The starting design was a 66-residue minibinder modelled against BirA, a bacterial biotin ligase and repressor. Its first strand paired with a strand of the target, while its helix laid acidic side chains against a basic loop.

Target sequence: MKGKILHILKAENSIVSGEDLSSRLNISRVSIWKHIKKLQQLGYIIDSSPKGYHLTSSPDIPFAWEFPAREAQIHYYESVNSTMDIAREMARKGCPDFTVVVASEQTKGRGRLKRIWNSAAGGLYFTLVLRPLIPPVVSPMVNFVTSIVMARTLREMFAIDAMVKWPNDILVNGEKLSGMLSEMDTEADMVSFINIGLGINVNNDVSSVKPGAISLKKILGHRVSIKNFLETFLNNLEGRMKNETFKNVIAEWKQYTMTINRTATIVTHRRQLKGFAVDVDDTGALILELADGSREKVIYGDCFHGENNLP

Starting design: MEELAMSNNIVVRKDGMRMPLHNSSNGKTIYSVTVEREEGEDEDEQRIRLLDAAEDAFLELQRRLR

In silico complex, binder last:
């Protein structure tokens, strides 16, 4: 109901009477008034007068009703431990492909190797439930495809040079804009679901809190619509997933990576490897050439470039 | 097993975690690197134990294939 009220108010771009809303939506004037009061409490600026209602400002909050084509797929929370925890439970209960769990804040946002993804208000934090009909060996290609689509969406919307740092970090001018984690479950040697957790710095202030991170707001010099970005990304990813195969994903991904043909330090829990990043193979493993001329494949880890590669 | 691959997507279940090892030519799982949940262990600790075991397994496989 709230989405239908908002749609009318946005389309009219003027005062709309309570009687008009009531007759168009076939609910009482009192019900209209109650919904309007709740919307105002949620941060919508709606001028109320004897003549009716006028929407003058919407909060940039990814409420499910802000996505008319995806309202049943979007599950918004103001604050959670992690969107991945909620999405995992929903996936185990059989939620549909492209279910989205999105939060304004995370108190225990996950990063690799026990690190915390800072998930203060203003960023975009969500987990996407995917159910591709693939064997588990193909599952890493879903992660690479997601990174490709993230980089393309950023370039398409904002004309910024978004690059992928192996395996899945999005950088702009060497600063981290987005991170990704994933997990899956399998059944009968097929993927049951893959959950992709994404954190994107949109309007949050990261430069004063975490060196080497950046937000879209900082890059562009103005606030960015979280709702528009999320919707565009989901449309692009769904189109990519429905219209293309997972063949040649690494070749496509290499067009967006900044990691290959440079020195890299890869850090895992127990090891630190420094070498020249020669290539990424068809399974997604990074190939490092070490100081002794030998080559080692790495399947995960934190990737650092240049002379300031500290854990 | 000349074309072995290890998935970097972790299977997370209530009783533990695993990372599948695949025959990359036919996509079938050969075995999984598995850690069982320990009492009092949080998920991050469990994930680190899995990743350590997976790193060891992958290094061993690379050594045998050279």
């Amino acid at each position: 109901m709230k989405g239908k009220i908002l749609h009318i108010l946005k389309a009219e771009n003027s005062i709309v009477s309570g009687e008009d809303l009531s007759s168009r939506l076939n609910i009482s004037r009192v019900s209209i008034w109650k919904h309007i009061k709740k919307l105002q409490q949620l941060g919508y600026i709606i001028d109320s007068s004897p003549k009716g209602y006028h929407l003058t400002s919407s909060p940039d909050i990814p409420f499910a009703w802000e996505f008319p084509a995806r309202e049943a797929q979007i599950h918004y929370y103001e604050s959670v431990n992690s969107t991945m925890d909620i999405a995992r439970e929903m996936a185990r209960k059989g939620c549909p492909d492209f279910t989205v769990v999105v939060a304004s804040e995370q108190t225990k946002g996950r990063g690799r190797l026990k690190r915390i993804w800072n998930s203060a208000a203003g960023g975009l934090y969500f987990t996407l439930v995917l159910r591709p009909l693939i064997p588990p060996v193909v599952s890493p290609m879903v992660n690479f495809v997601t990174s490709i689509v993230m980089a393309r969406t950023l370039r398409e919307m904002f004309a910024i040079d978004a690059m992928v740092k192996w395996p899945n970090d999005i950088l702009v001018n060497g600063e981290k804009l987005s991170g990704m984690l994933s997990e899956m479950d399998t059944e009968a040697d097929m993927v049951s679901f893959i959950n992709i957790g994404l954190g994107i710095n949109v309007n949050n202030d990261v430069s004063s809190v975490k060196p080497g991170a950046i937000s879209l707001k900082k890059i562009l010099g103005h606030r960015v619509s979280i709702k528009n970005f999320l919707e565009t990304f989901l449309n692009n990813l769904e189109g990519r997933m429905k219209n293309e195969t997972f063949k040649n994903v690494i070749a496509e991904w290499k067009q967006y990576t900044m990691t290959i043909n440079r020195t890299a330090t890869i850090v895992t829990h127990r090891r630190q490897l420094k070498g020249f990043a020669v290539d990424v193979d068809d399974t997604g493993a990074l190939i490092l050439e070490l100081a002794d001329g030998s080559r080692e494949k790495v399947i995960y880890g934190d990737c650092f470039h240049g002379e300031n590669n500290l854990p | 097993m000349e074309e072995l691959a290890m998935s970097n997507n972790i299977v997370v279940r209530k009783d533990g975690m695993r990372m599948p090892l695949h025959n990359s030519s036919n996509g079938k799982t050969i075995y999984s690197v598995t850690v069982e949940r320990e009492e009092g262990e949080d998920e991050d600790e469990q994930r680190i134990r899995l990743l350590d075991a997976a790193e060891d397994a992958f290094l061993e496989l690379q050594r045998r294939l050279r």

Nothing was measured in the lab: all structures were computed, and each effect was judged from the predicted interface. Each mutant was compared with the parent, the best design up to that point.

The first mutant carried N9D and R66Q. Binder Asn9 had hydrogen-bonded to target Ser139, Asn143 and Ser182, and Arg66 to the backbone of target Arg295. With these replacements, the predicted interaction was far weaker than the parent's, and no reliable pose emerged. Aspartate lacks asparagine's side-chain donor and would bring charge into a neutral polar site, a plausible cause, though R66Q may have contributed.

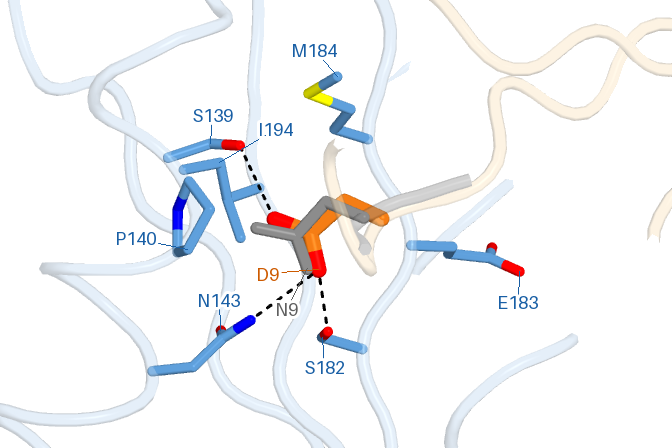
N9D near target Ser139, Asn143 and Ser182, with the old side chain gray, the new one orange and target residues blue. Only one of the repeated predictions is pictured each time, with dashes for its possible hydrogen bonds; the text follows the consensus of the predictions, so the two can differ.

Next came V12P, E43A, I48V and E55Y. Binder Val12 had paired backbones with target Met184, and Ile48 had rested on target Lys114 and His269. Glu43 had salt-bridged target Arg88 and Arg110, and Glu55 target Arg271. Predicted affinity fell sharply versus the parent, leaving the placement uncertain. Proline has no backbone NH for strand pairing, and the lost acidic groups may have compounded the damage.

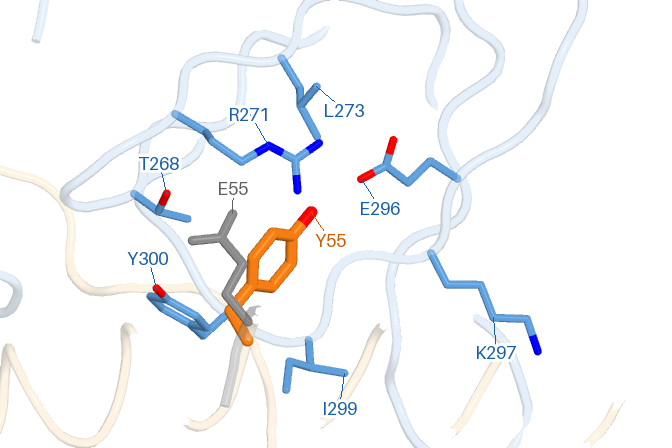
E55Y laid onto the parent's pose, near target Thr268, Arg271 and Tyr300.

T29V and D56E altered a binder threonine hydrogen-bonded to target Asp189 and an aspartate paired with target Arg270. The prediction suggested a less potent binder than the parent. Val29, lacking a hydroxyl, made no lasting contact. Glu56 kept the salt bridge, but binder Asp52 lost its hydrogen bond to target His269, so either replacement could have been responsible.

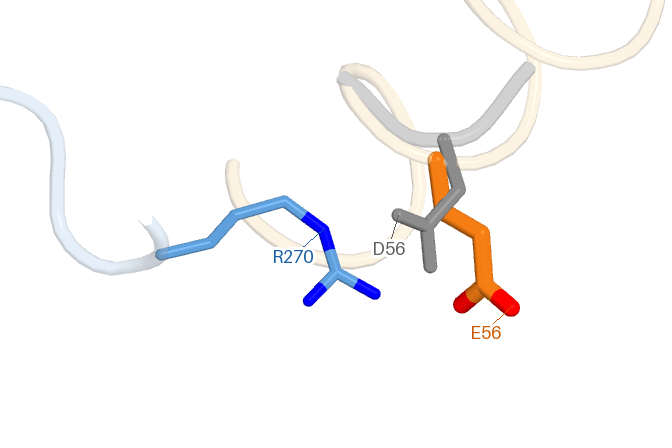
D56E beside target Arg270.

Another mutant combined A5K, E45V, E55K and F58L. Binder Ala5 had touched target Thr283, and Glu45 had grazed target Lys114. Glu55 had engaged target Thr268, Arg271 and Tyr300, while Phe58 lay on target Lys297 and Ile299. Modelled binding dropped steeply, with no dependable pose. A lysine facing Arg271 probably turned attraction into repulsion, and the smaller leucine may have covered Ile299 less well.

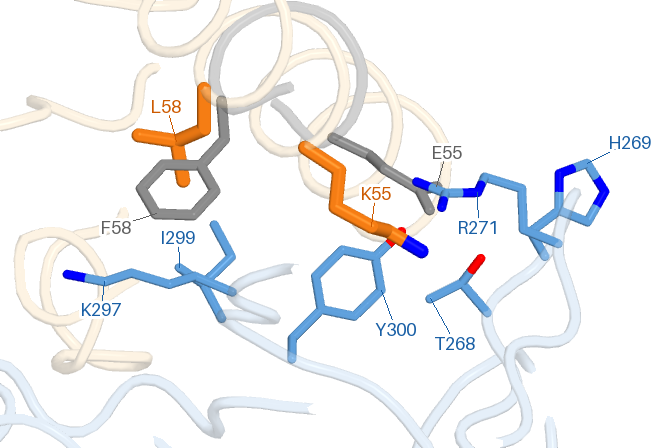
E55K and F58L laid onto the parent's pose, near target Arg271, Lys297 and Ile299.

R18E, E45R, E55D and L59F followed. Binder Arg18 had hydrogen-bonded to target Thr186 and Leu59 had leaned on target Arg271 and Glu296, with Glu45 and Glu55 placed as before. The set appeared detrimental to predicted binding. Glu18 and Arg45 found no stable partner, while Phe59 kept leucine's contacts. Asp55 retained Thr268 and Arg271 but lost Tyr300, suggesting that reach mattered as well as charge.

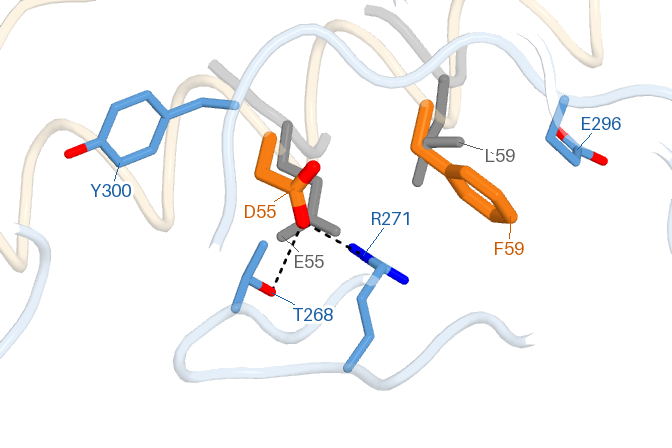
E55D and L59F with target Thr268, Arg271, Glu296 and Tyr300.

V12T, K14R, E45K and F58I were tried together. Binder Val12 had sat against target Arg88 and Glu183, and Phe58 against target Lys297 and Ile299. Lys14 and Glu45 had only brushed target Arg92 and Lys114, respectively. The mutant's computed interaction was much weaker than the parent's, and its position was unresolved. Threonine's polarity or the loss of the aromatic ring might have hurt, but no contacts were available to decide.

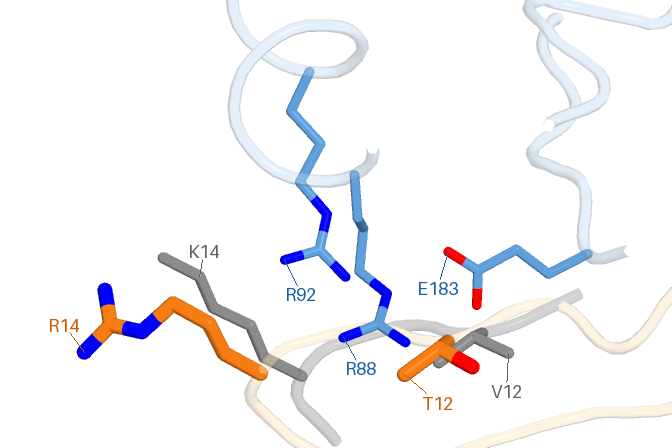
V12T and K14R near target Arg88, Arg92 and Glu183.

The next replacements were P20Y, E38R, I48E and L59R. Binder Pro20 had touched target Met184, and Glu38 had no regular partner. Ile48 had lain against target Lys114 and His269, and Leu59 against target Arg271 and Glu296. Predicted affinity improved over the parent, and all four were carried forward. Tyr20 spread across target Pro136, Met184 and Thr186, hydrogen-bonding to the threonine. Glu48 formed a salt bridge with Lys114, and Arg59 with Glu296 despite the nearby positive Arg271. Arg38 stayed unengaged. Broader packing and complementary charges probably helped, though no replacement could be credited alone.

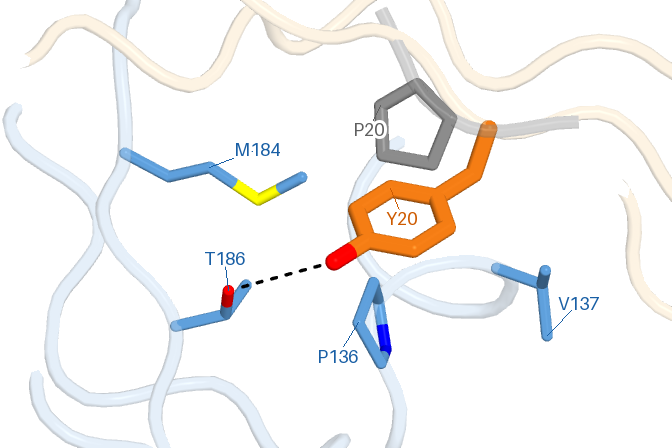
P20Y with target Pro136, Val137, Met184 and Thr186.

L51V, D52T, E55R and D56E were then made on the helix. Binder Leu51 had rested on target Tyr300, while Asp52, Glu55 and Asp56 had all paired with target Arg270, and Glu55 with Arg271 too. The mutant was predicted to be far less potent than the parent and had no trustworthy pose. Removing one negative charge and reversing another likely spoiled the match to these arginines.

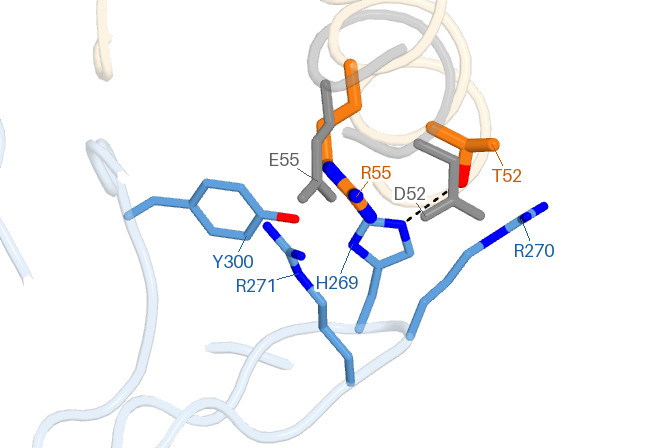
E55R and D52T near target His269, Arg270, Arg271 and Tyr300.

Another mutant bore E3Y, M6I, V12Y and E43L. Binder Glu3 and Glu43 had formed salt bridges with target Lys297 and Arg88, respectively. Met6 had contacted target Ile299, and Val12 target Arg92, Glu183 and Met184. Computed binding fell a long way, and the complex was poorly defined. Tyrosine may have crowded the paired strands, and neither salt bridge could survive the loss of its glutamate.

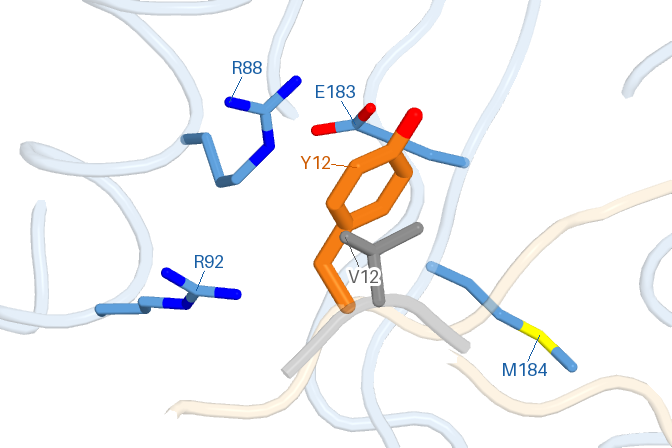
V12Y near target Arg88, Arg92, Glu183 and Met184.

V12K, E48R, L51Q and E55Y came next. Binder Val12 had adjoined target Glu183 and Met184, and Leu51 target Tyr300. Glu48 had paired with target Lys114, and Glu55 with target Arg270 and Arg271. The combination appeared highly detrimental to predicted binding, giving no credible placement. Every replacement either added positive charge near basic target residues, removed an acid or made a hydrophobic contact polar, so several causes were plausible.

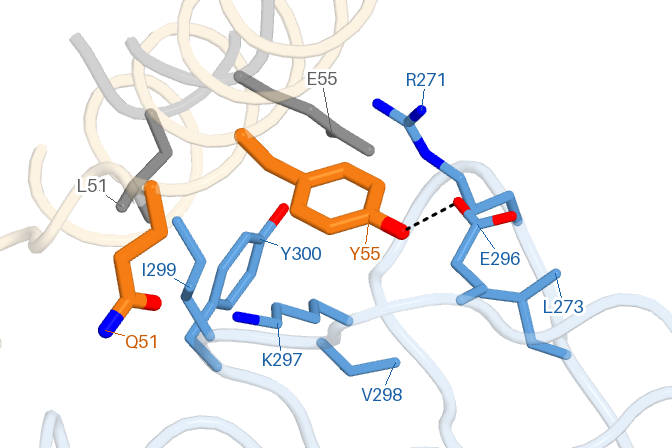
E55Y and L51Q laid near target Arg271, Ile299 and Tyr300.

L4H and S7N changed the N-terminal loop. Binder Leu4 had only skimmed target Lys297, while Ser7 had hydrogen-bonded to target Ser139 and the Pro136 backbone and touched Pro140. This mutant formed a stronger predicted interaction than the parent, and both replacements were kept. The pose shifted. His4 hydrogen-bonded to the backbones of target Val267 and His269 and nestled against Thr268 and Tyr300. Asn7 lay on target Asn143 and Phe144 and hydrogen-bonded to Asn168, while binder Ala5 paired backbones with target Gly301. The new polar groups apparently anchored the loop in a different position, although their separate shares were unknown.

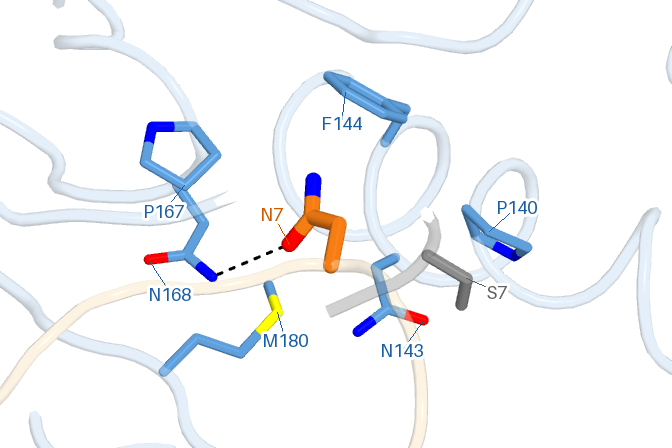
S7N, with the old binder laid onto the new pose, near target Asn143, Phe144 and Asn168.

M1F, Y20L, E48D and Q62L followed. Binder Met1 had no persistent contact, and Tyr20 had covered target Pro136, Val137 and Met184. Glu48 had lightly touched target Leu113 and His269, and Gln62 target Lys297. Predicted affinity was greatly diminished versus the parent. Phe1 reached target Trp117, Gly179 and Met180, Asp48 paired with target Arg112, and Leu62 remained marginal. However, Leu20 kept only Pro136, and binder His4 lost its hold on target His269. Reduced coverage and a disturbed loop probably outweighed the new contacts.

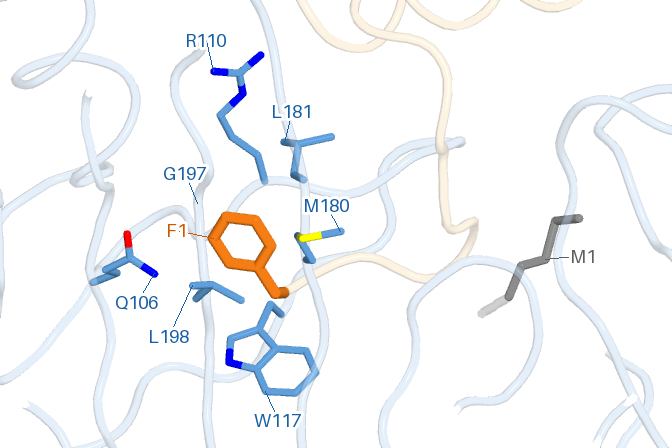
M1F, with the old binder laid onto the new pose, near target Trp117, Met180 and Leu181.

H4F, V11Y, S25R and F58E were combined next. Binder His4 had bonded to the target backbone at Val267 and His269, and Val11 had rested on target Met184. Ser25 had grazed target Lys297, which Phe58 covered along with Ile299. The model suggested a much less potent binder than the parent, without a settled pose. Phenylalanine lacks histidine's hydrogen-bonding nitrogens and Glu58 gave up a hydrophobic surface, either of which could explain the loss.

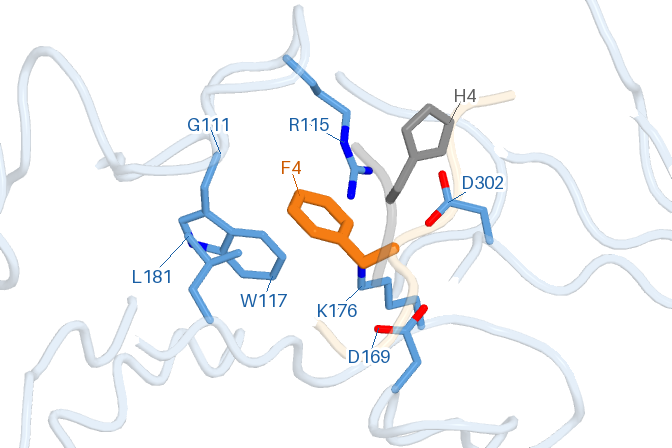
H4F laid onto the parent's pose, with target Arg115, Trp117 and Asp302.

A further mutant carried E2L, I10G, G27K and E48Q. Binder Ile10 had paired backbones with target Met184. Glu2 had faint contact with target Lys210 and Glu48 with target Leu113 and His269, while Gly27 had nothing consistent. Predicted binding dropped heavily, and no pose was reliable. The old contacts explained little, though glycine may have loosened the segment entering the first strand.

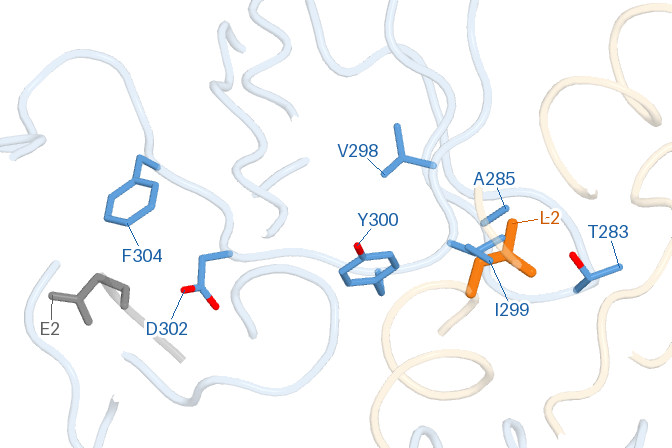
E2L laid onto the parent's pose, with target Thr283, Tyr300 and Asp302.

M6V and H22F were also tried. Binder Met6 had lain on target Tyr300, its backbone bonded to target Asn168, and His22 had contacted target Val137 and Thr283. The pair appeared strongly detrimental to modelled binding, leaving the arrangement in doubt. Short, branched valine may have fitted the loop poorly, but H22F could not be excluded as the cause.

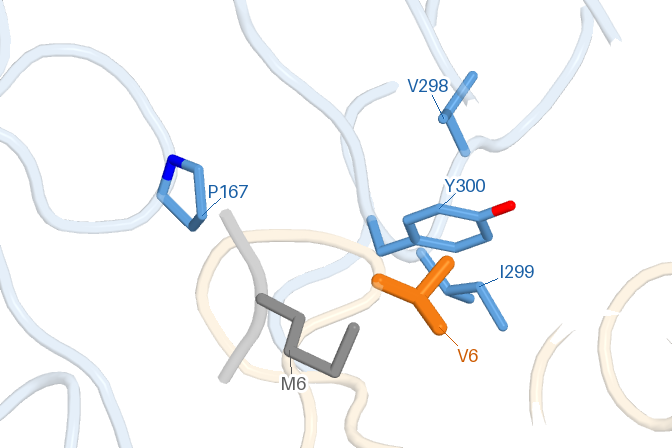
M6V laid onto the parent's pose, near target Pro167, Ile299 and Tyr300.

The best design overall carried L4H, S7N, P20Y, E38R, I48E and L59R. Its interface was confidently modelled and was predicted to bind better than the start.

Final design: MEEHAMNNNIVVRKDGMRMYLHNSSNGKTIYSVTVERREGEDEDEQRERLLDAAEDAFRELQRRLR

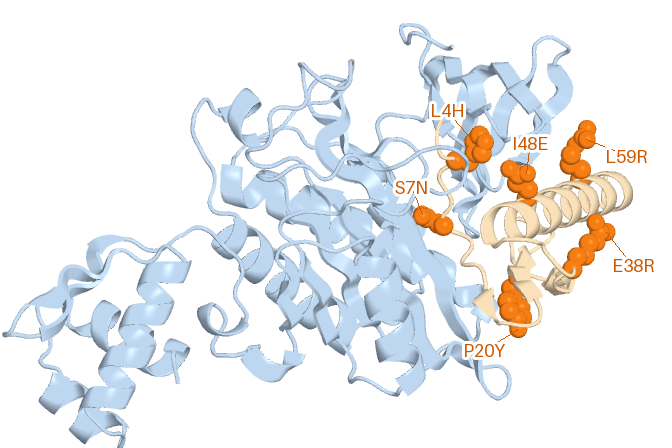
The whole final complex, with the target pale blue, the binder pale orange and side chains that differ from the start as orange spheres.

The predictions favored a binder with neutral hydrogen-bonding side chains in its N-terminal loop: His4 for the target backbone at Val267 and His269, Asn7 for target Asn168, and Asn9 for target Ser139, Asn143 and Ser182. They favored backbone pairing of binder Ile10 and Val12 with target Met184, and a broad ring at position 20 over target Pro136, Val137 and Met184. On the helix, the preferred pattern set acidic Asp52, Glu55 and Asp56 against target Arg270 and Arg271, Glu43 against Arg88, and Arg59 against Glu296. Hydrophobic binder Met6 and Leu51 covered target Tyr300, and Phe58 covered Lys297 and Ile299.

Every mutant that replaced binder Val12, Glu55 or Phe58 was predicted to bind worse. Positive charge facing Arg270 and Arg271, proline or glycine in the pairing segment, and smaller side chains at positions 20 and 58 all seemed best avoided. Because replacements always came in groups, these preferences remained inferences.